# A nanobody against the bacteriophage T5 Orf172 domain

The target was the bacteriophage T5 Orf172 DNA-binding domain-containing protein, and the binder was a 115-residue nanobody. All structures and binding effects described here were predicted by computation, not measured in a laboratory.

Target sequence: MESGIYIVTLNNEASTSVNAHDPRIADRCIRVNRANCKIGKAKDLEARKKNYFTTFGEANVNFRILARLANIEVAETAIKAKLIHFRIRGTTGRPNEWLENIQAEEVIGVVLQTLKDLERMGRITIQSWGINTTNF

Starting nanobody: QVQLVESGGALVQPGGSLRLSCAASGFDVEFFRMRWYRQAPGKEREWVAGMGAFEGRTSYEDSVKGRFTISRDDARNTVYLQMNSLKPEDTAVYYCNVRAYGNYWGQGTQVTVSS

The two are predicted to dock like this:
Amino acid sequence: MESGIYIVTLNNEASTSVNAHDPRIADRCIRVNRANCKIGKAKDLEARKKNYFTTFGEANVNFRILARLANIEVAETAIKAKLIHFRIRGTTGRPNEWLENIQAEEVIGVVLQTLKDLERMGRITIQSWGINTTNF
Amino acid sequence: QVQLVESGGALVQPGGSLRLSCAASGFDVEFFRMRWYRQAPGKEREWVAGMGAFEGRTSYEDSVKGRFTISRDDARNTVYLQMNSLKPEDTAVYYCNVRAYGNYWGQGTQVTVSS
């Protein structure tokens, strides 16, 4: 099984458009750099990782699997609710999935705490943790 | 609700040892960077030690390196600061800190190092 929850962080100091791969719209989109991160879900984690390499360049992307599980929709919904206040707002004022004003380490902690709580409630089953968590 | 409660502060002689405890509730200490700060009278609060999430890296302010050790007991949800070779300049209120859904502090515990 390769479905799960991941975090993406970036190495670039200079800001890059979240649509850098499409020059027609790149200048109109929000820009992100090493101060930002994104939480996501994927049914195919390896395929999702490659999409970030296309957009930002492989050297700039740190893609980290946080947990493997089947019920990724339930997990992502709960995680996003906890992080809503950190979402970047673009020129339209609508929140983007990329986060600001929070360190990636803190985001990871929020995600893992949320997943542990959901598992204790019986709402998800963690198949494996992507971080060294031998004592979970 | 996130809470941090420090304990273990005492009056000790120079060269003595103490272990401070920070009992946490509302979150699991394993998932977040835990920090100790201290504040001496008339001075700004200063960072002392930190421990990252999981098997996270420990780090220390230069003046306490080799004397202080931060540790964590995940089963008790408690963070410790072992303080050895205490000096009068270590006299301060010691605070536990976490950044989790916000920035949270305990009430502090007084350490006094005096003859």

Residues are numbered sequentially along each chain, not by an antibody scheme. The starting design sat against a largely helical surface. In CDR1, F31 and F32 together covered the target's G109, V110, L112, Q113, K116 and F136. Beside them, D28 engaged target Q113 and K116, while R33 paired with target E105. CDR2 laid F54 against the target's L112 and C-terminal loop. From CDR3, R99 met target E106, and Y101 rested on target K82 and V110.

Each step made replacements in the best nanobody so far, called the reference, and was compared with it.

## Step 1. Positions 30 and 57

With E30I in CDR1 and R57S in CDR2, the design ranked better and became the reference. E30 had only grazed the target's F136, whereas the uncharged, branched I30 settled against target N135. Position 57 made no steady contact in either form. Elsewhere, R99 gained a salt bridge to target E106, and D28 lost its bridge to target K116. The new packing may have helped, but neither replacement was tested alone.

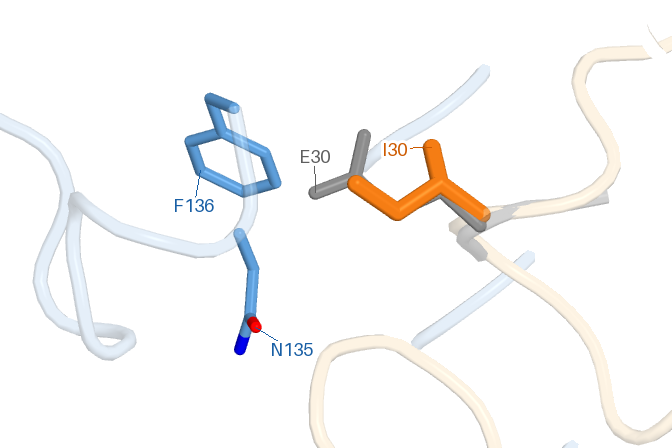
E30I beside target N135 and F136, with the old side chain in gray, the new one in orange and target residues in blue. Dashes in these pictures mark polar contacts in a single prediction; the text goes by what most predictions agree on, which may be fewer bonds.

## Step 2. Position 28

D28A weakened predicted binding and was dropped. In the reference, this CDR1 aspartate packed against target Q113, hydrogen-bonded to it through both backbone and side chain, and formed a salt bridge with target R120. Alanine kept only the backbone bond, which suggests that the carboxylate was a useful partner for this polar, basic patch.

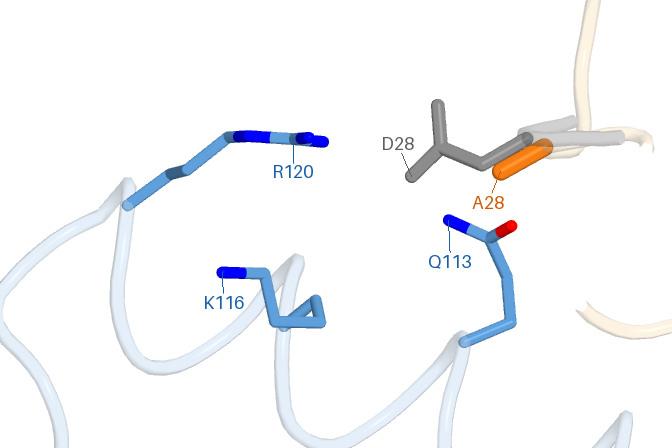
D28A near target Q113, K116 and R120.

## Step 3. Positions 52 and 54

The CDR2 replacements G52R and F54L increased predicted affinity, and both were carried forward. R52 brought a positive charge near the target's E105, although, like the glycine, it hardly touched that residue. L54 kept the phenylalanine's hydrophobic contacts with target L112 and F136 but no longer reached I131. The binder's D28 also lost its side-chain hydrogen bond to target Q113. These contacts did not explain the gain.

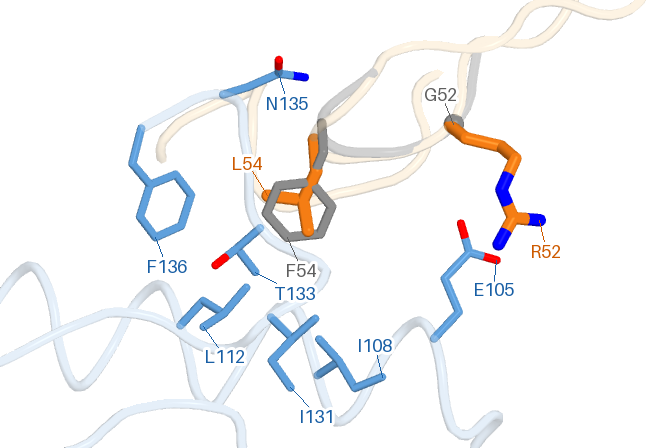
G52R and F54L among target residues including E105, L112, I131 and F136.

## Step 4. Positions 31 and 52

The combination of F31W and R52Y ranked far worse and was discarded. Tryptophan retained the target's L112, Q113 and K116, but gave up F136 while reaching G109 and W129. Y52 only brushed target E105, T134 and F136. The larger ring at 31 may have fitted poorly, or the loss of positive charge near E105 may have mattered.

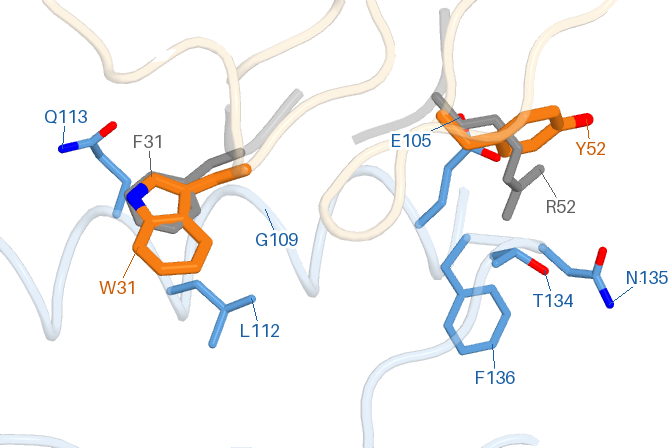
F31W and R52Y near target E105, L112, Q113 and F136.

## Step 5. Positions 32 and 101

F32R together with Y101H was strongly disfavored by the calculation, so the reference stood. F32 had covered the target's G109, V110 and Q113, and Y101 had lain on target K82 and V110. The variant could not be placed reliably, leaving its contacts unknown. A charged chain and a smaller, polar ring were plausibly poor covers for the hydrophobic V110.

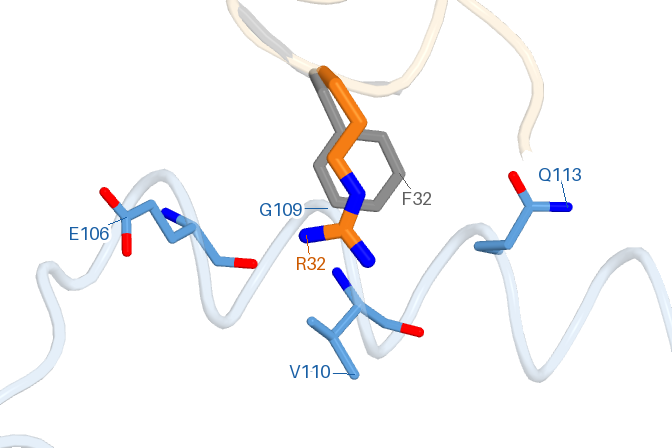
F32R laid onto the reference pose, beside target G109, V110 and Q113.

## Step 6. Positions 28 and 52

Predicted affinity decreased with D28S and R52H, and neither was kept. Like alanine, S28 held only the backbone hydrogen bond to target Q113, with no salt bridge to R120. H52 packed against and hydrogen-bonded to target E105, as did the neighboring A53, bonding through its backbone, while R33 lost its packing there. The added contacts apparently did not make up for what was lost.

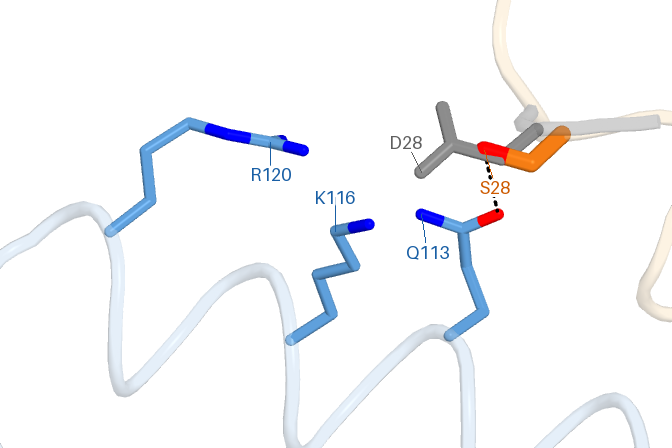
D28S near target Q113, K116 and R120.

## Step 7. Positions 31 and 32

Introducing F31M and F32N made predicted binding much weaker, and the pair was set aside. No dependable pose emerged. The two phenylalanines had spread across the target's helix from G109 to K116, and a flexible methionine with a small, polar asparagine probably could not reproduce that broad nonpolar surface.

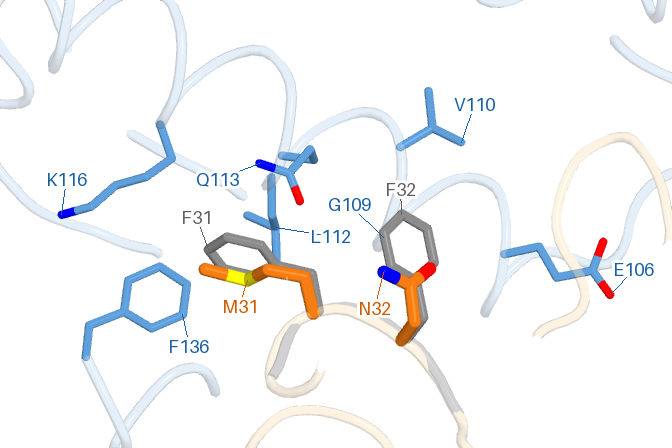
F31M and F32N laid onto the reference pose, near target V110, L112, Q113 and F136.

## Step 8. Position 55

E55G left the ranking essentially unchanged and was not adopted. Neither glutamate nor glycine at this CDR2 position made lasting contact with the target, consistent with a side chain that contributed little. The binder's D28 regained its side-chain hydrogen bond to target Q113, without evident benefit.

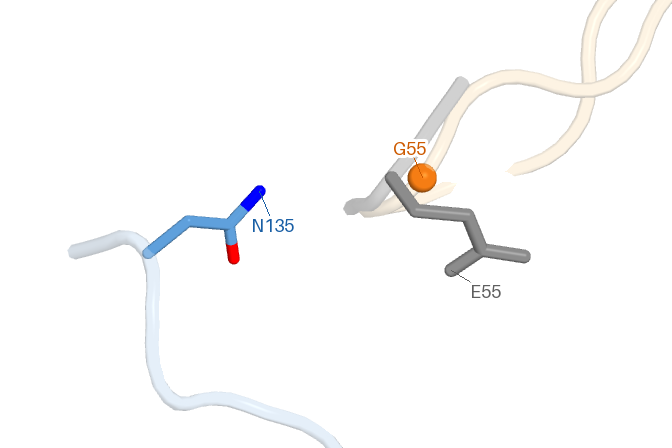
E55G near target N135.

## Step 9. Positions 31 and 32

The variant carrying F31Y and F32Y ranked worse and did not displace the reference. Y31 gained target G109 but lost F136, and Y32 lost target V110. D28 again recovered its side-chain bond to target Q113. Both rings remained aromatic, so the added hydroxyls may have shifted them away from their hydrophobic partners.

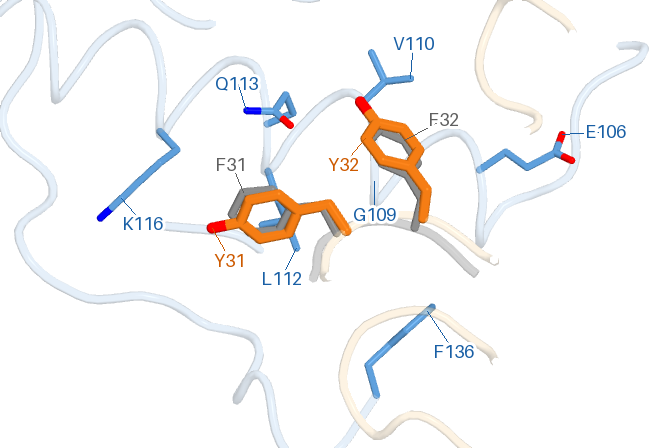
F31Y and F32Y near target G109, V110, Q113 and F136.

## Step 10. Positions 27 and 101

F27E with Y101W sharply decreased predicted affinity, and the variant was rejected. Its position on the target was too uncertain to assign contacts. F27 had made only glancing contact with target Q113, while Y101 had covered target K82 and V110. Either the new charge in CDR1 or the bulkier ring in CDR3 could have been responsible, and this step could not separate them.

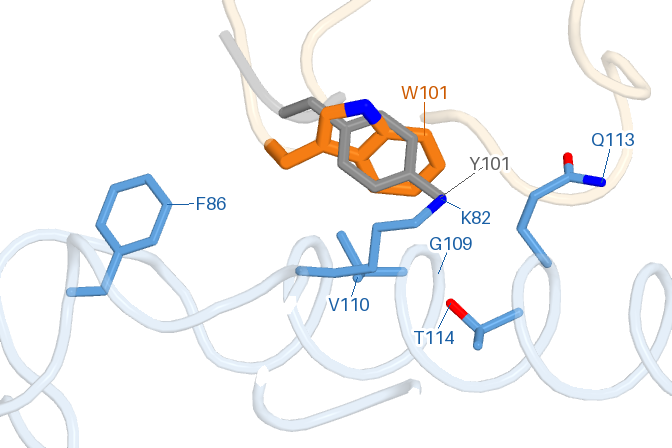
Y101W laid onto the reference pose, near target K82, F86, V110 and Q113.

## Step 11. Positions 28 and 31

The calculation heavily disfavored D28Y combined with F31I, and both were abandoned. There was no trustworthy pose to inspect. Tyrosine removed the charge that had paired with target R120, and isoleucine put a branched chain where a flat ring had met target L112, Q113, K116 and F136. Either could have unsettled CDR1.

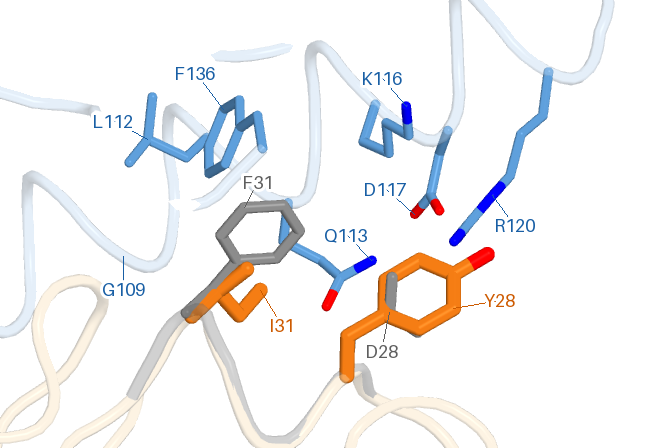
D28Y and F31I laid onto the reference pose, near target L112, Q113, K116 and R120.

## Step 12. Positions 31 and 33

With F31W and R33D, predicted binding was far weaker, and the reference was retained. Again the binder found no well-defined placement. R33 had formed a salt bridge with target E105, so an aspartate there would be expected to turn attraction into repulsion. However, tryptophan at 31 had also appeared in the unfavorable step 4, so the charge reversal could not take sole blame.

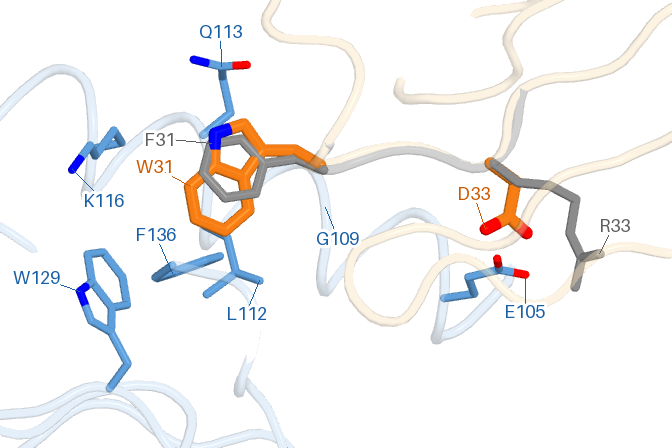
F31W and R33D laid onto the reference pose, near target E105, L112, Q113 and F136.

## Step 13. Positions 31 and 99

F31G and R99E ranked far below the reference and were not kept. The nanobody adopted a different pose, in which the backbones of G31 and E99 hydrogen-bonded to target Q103. The packing of F31 and the salt bridge from R99 to target E106 were gone. Removing a ring while placing an acid opposite an acid probably made the original arrangement untenable.

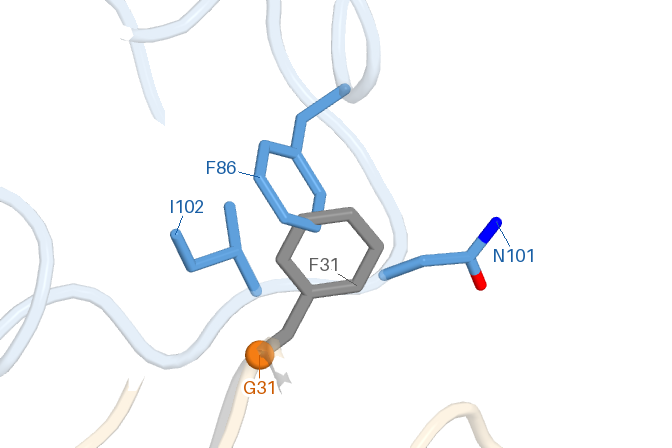
F31G with the old binder laid onto the new pose, near target F86, N101 and I102.

## Step 14. Positions 32 and 54

Predicted affinity fell steeply with F32I and L54I, which were discarded. The model gave no reliable binding geometry. F32 had lain across target G109, V110 and Q113, and L54 against target L112 and F136. Both positions stayed hydrophobic, so shape was the likelier problem, since isoleucine branches close to the backbone and offers no flat face.

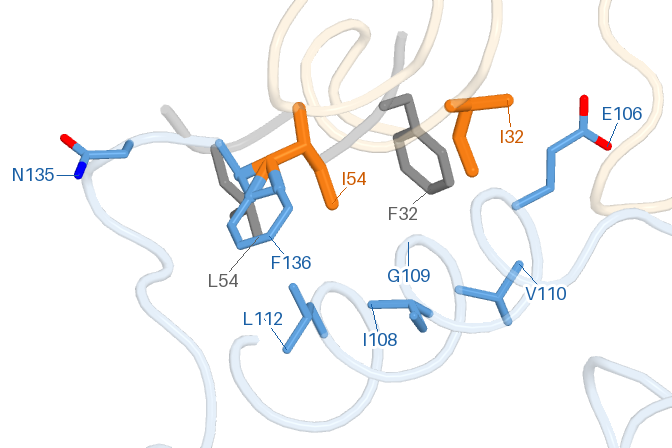
F32I and L54I near target G109, V110, L112 and F136.

## Step 15. Position 54

The reversion L54F ranked worse, so leucine stayed. Phenylalanine touched target L112 and F136 and added I108, yet the wider contact brought no advantage. This isolated a preference for leucine, at least with R52 present, and suggested that F54L had contributed in step 3. The contacts did not reveal why.

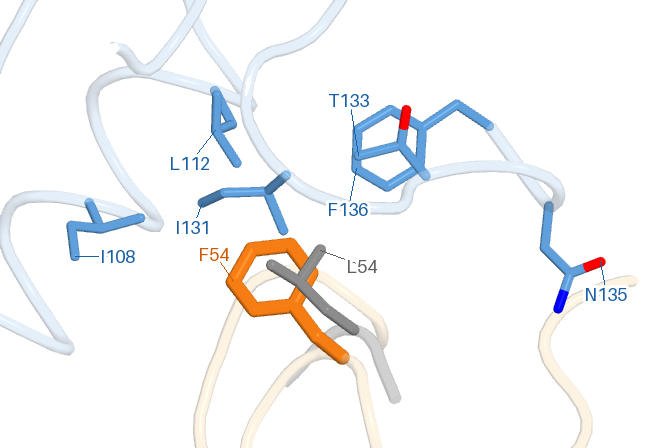
L54F near target I108, L112 and F136.

## Step 16. Position 101

Y101W on its own strengthened predicted binding and entered the reference. Tryptophan preserved the tyrosine's packing on target K82 and V110 and extended it to Q113, so the broader ring probably covered this surface more fully. The result also pointed to F27E as the damaging replacement in step 10, perhaps because F27 supported the shape of CDR1.

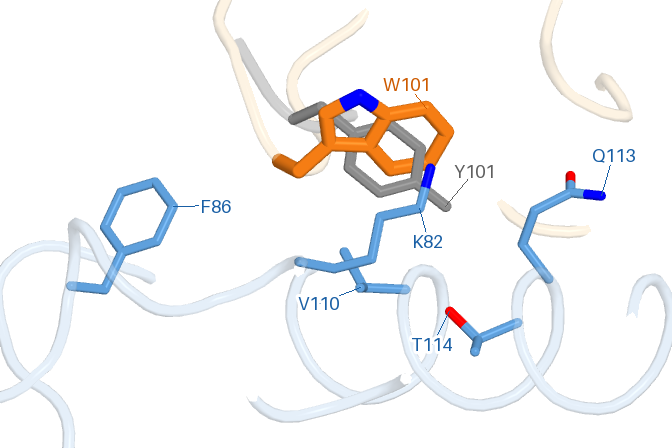
Y101W near target K82, F86, V110 and Q113.

## Step 17. Positions 99 and 101

R99Y with W101F was disfavored by the calculation and went no further. In the reference, R99 formed a salt bridge with target E106 and a hydrogen bond to the backbone of target N101. Tyrosine kept only packing against E106. F101 held target K82 and V110 but lost Q113. Meanwhile, the binder's D28 gained a hydrogen bond to Q113 but came near the like-charged target D117. Both CDR3 losses could have contributed.

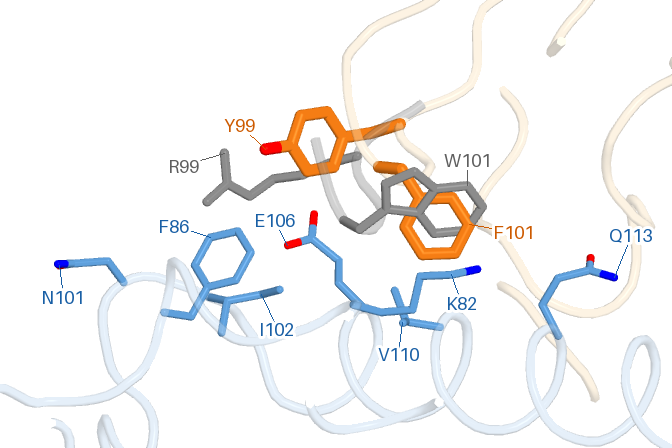
R99Y and W101F near target K82, N101, E106, V110 and Q113.

## Step 18. Positions 27 and 31

F27L and F31H ranked about level with the reference and were not adopted. L27 packed against target Q113, which F27 had only skimmed. H31 retained target L112, Q113 and K116, added G109 and a hydrogen bond to Q113, and lost F136. In CDR2, L54 also lost target F136, and R52 lost a salt bridge it made to target E105 in the reference. Gains and losses may have balanced.

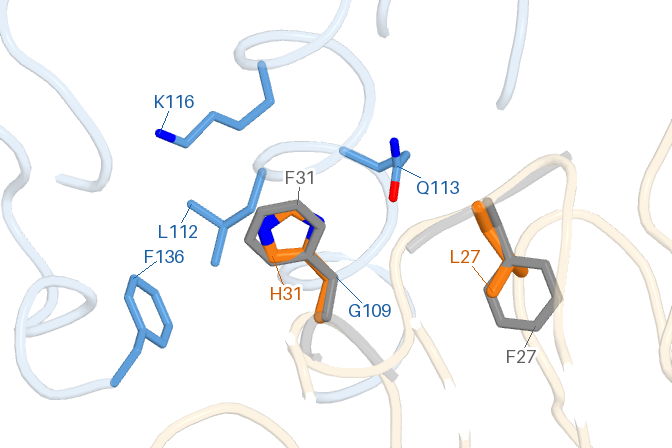
F27L and F31H near target L112, Q113, K116 and F136.

## The final design

The best design was that of step 16, carrying E30I, G52R, F54L, R57S and Y101W. It ranked far better than the start, and its interface was predicted with confidence.

Final nanobody: QVQLVESGGALVQPGGSLRLSCAASGFDVIFFRMRWYRQAPGKEREWVAGMRALEGSTSYEDSVKGRFTISRDDARNTVYLQMNSLKPEDTAVYYCNVRAWGNYWGQGTQVTVSS

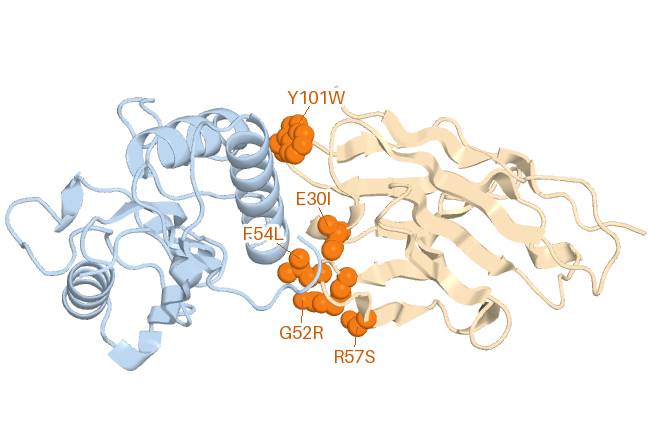
The whole final complex, with the target in pale blue, the binder in pale orange and side chains that differ from the start as orange spheres.

## What the predictions favored

The predictions favored flat rings over the target's helical surface from G109 to K116. Phenylalanine served at binder positions 31 and 32, and tryptophan at 101 improved on tyrosine beside target K82, V110 and Q113. Histidine at 31 was tolerated alongside L27, whereas every other variant altering 31 or 32 ranked lower, always with a second replacement present. Toward the target's C-terminal loop, leucine was preferred to phenylalanine at 54, and I30 supplied packing against target N135.

Complementary charges flanked this core: binder D28 faced target R120, binder R33 and R52 faced target E105, and binder R99 faced target E106. The results argued against removing the carboxylate at 28, introducing one at 27 and, less directly, placing acids at 33 or 99. Positions 55 and 57 made no steady contact. Extra bulk or additional contacts did not reliably help, and the calculation appeared to favor side chains that matched the local shape and charge.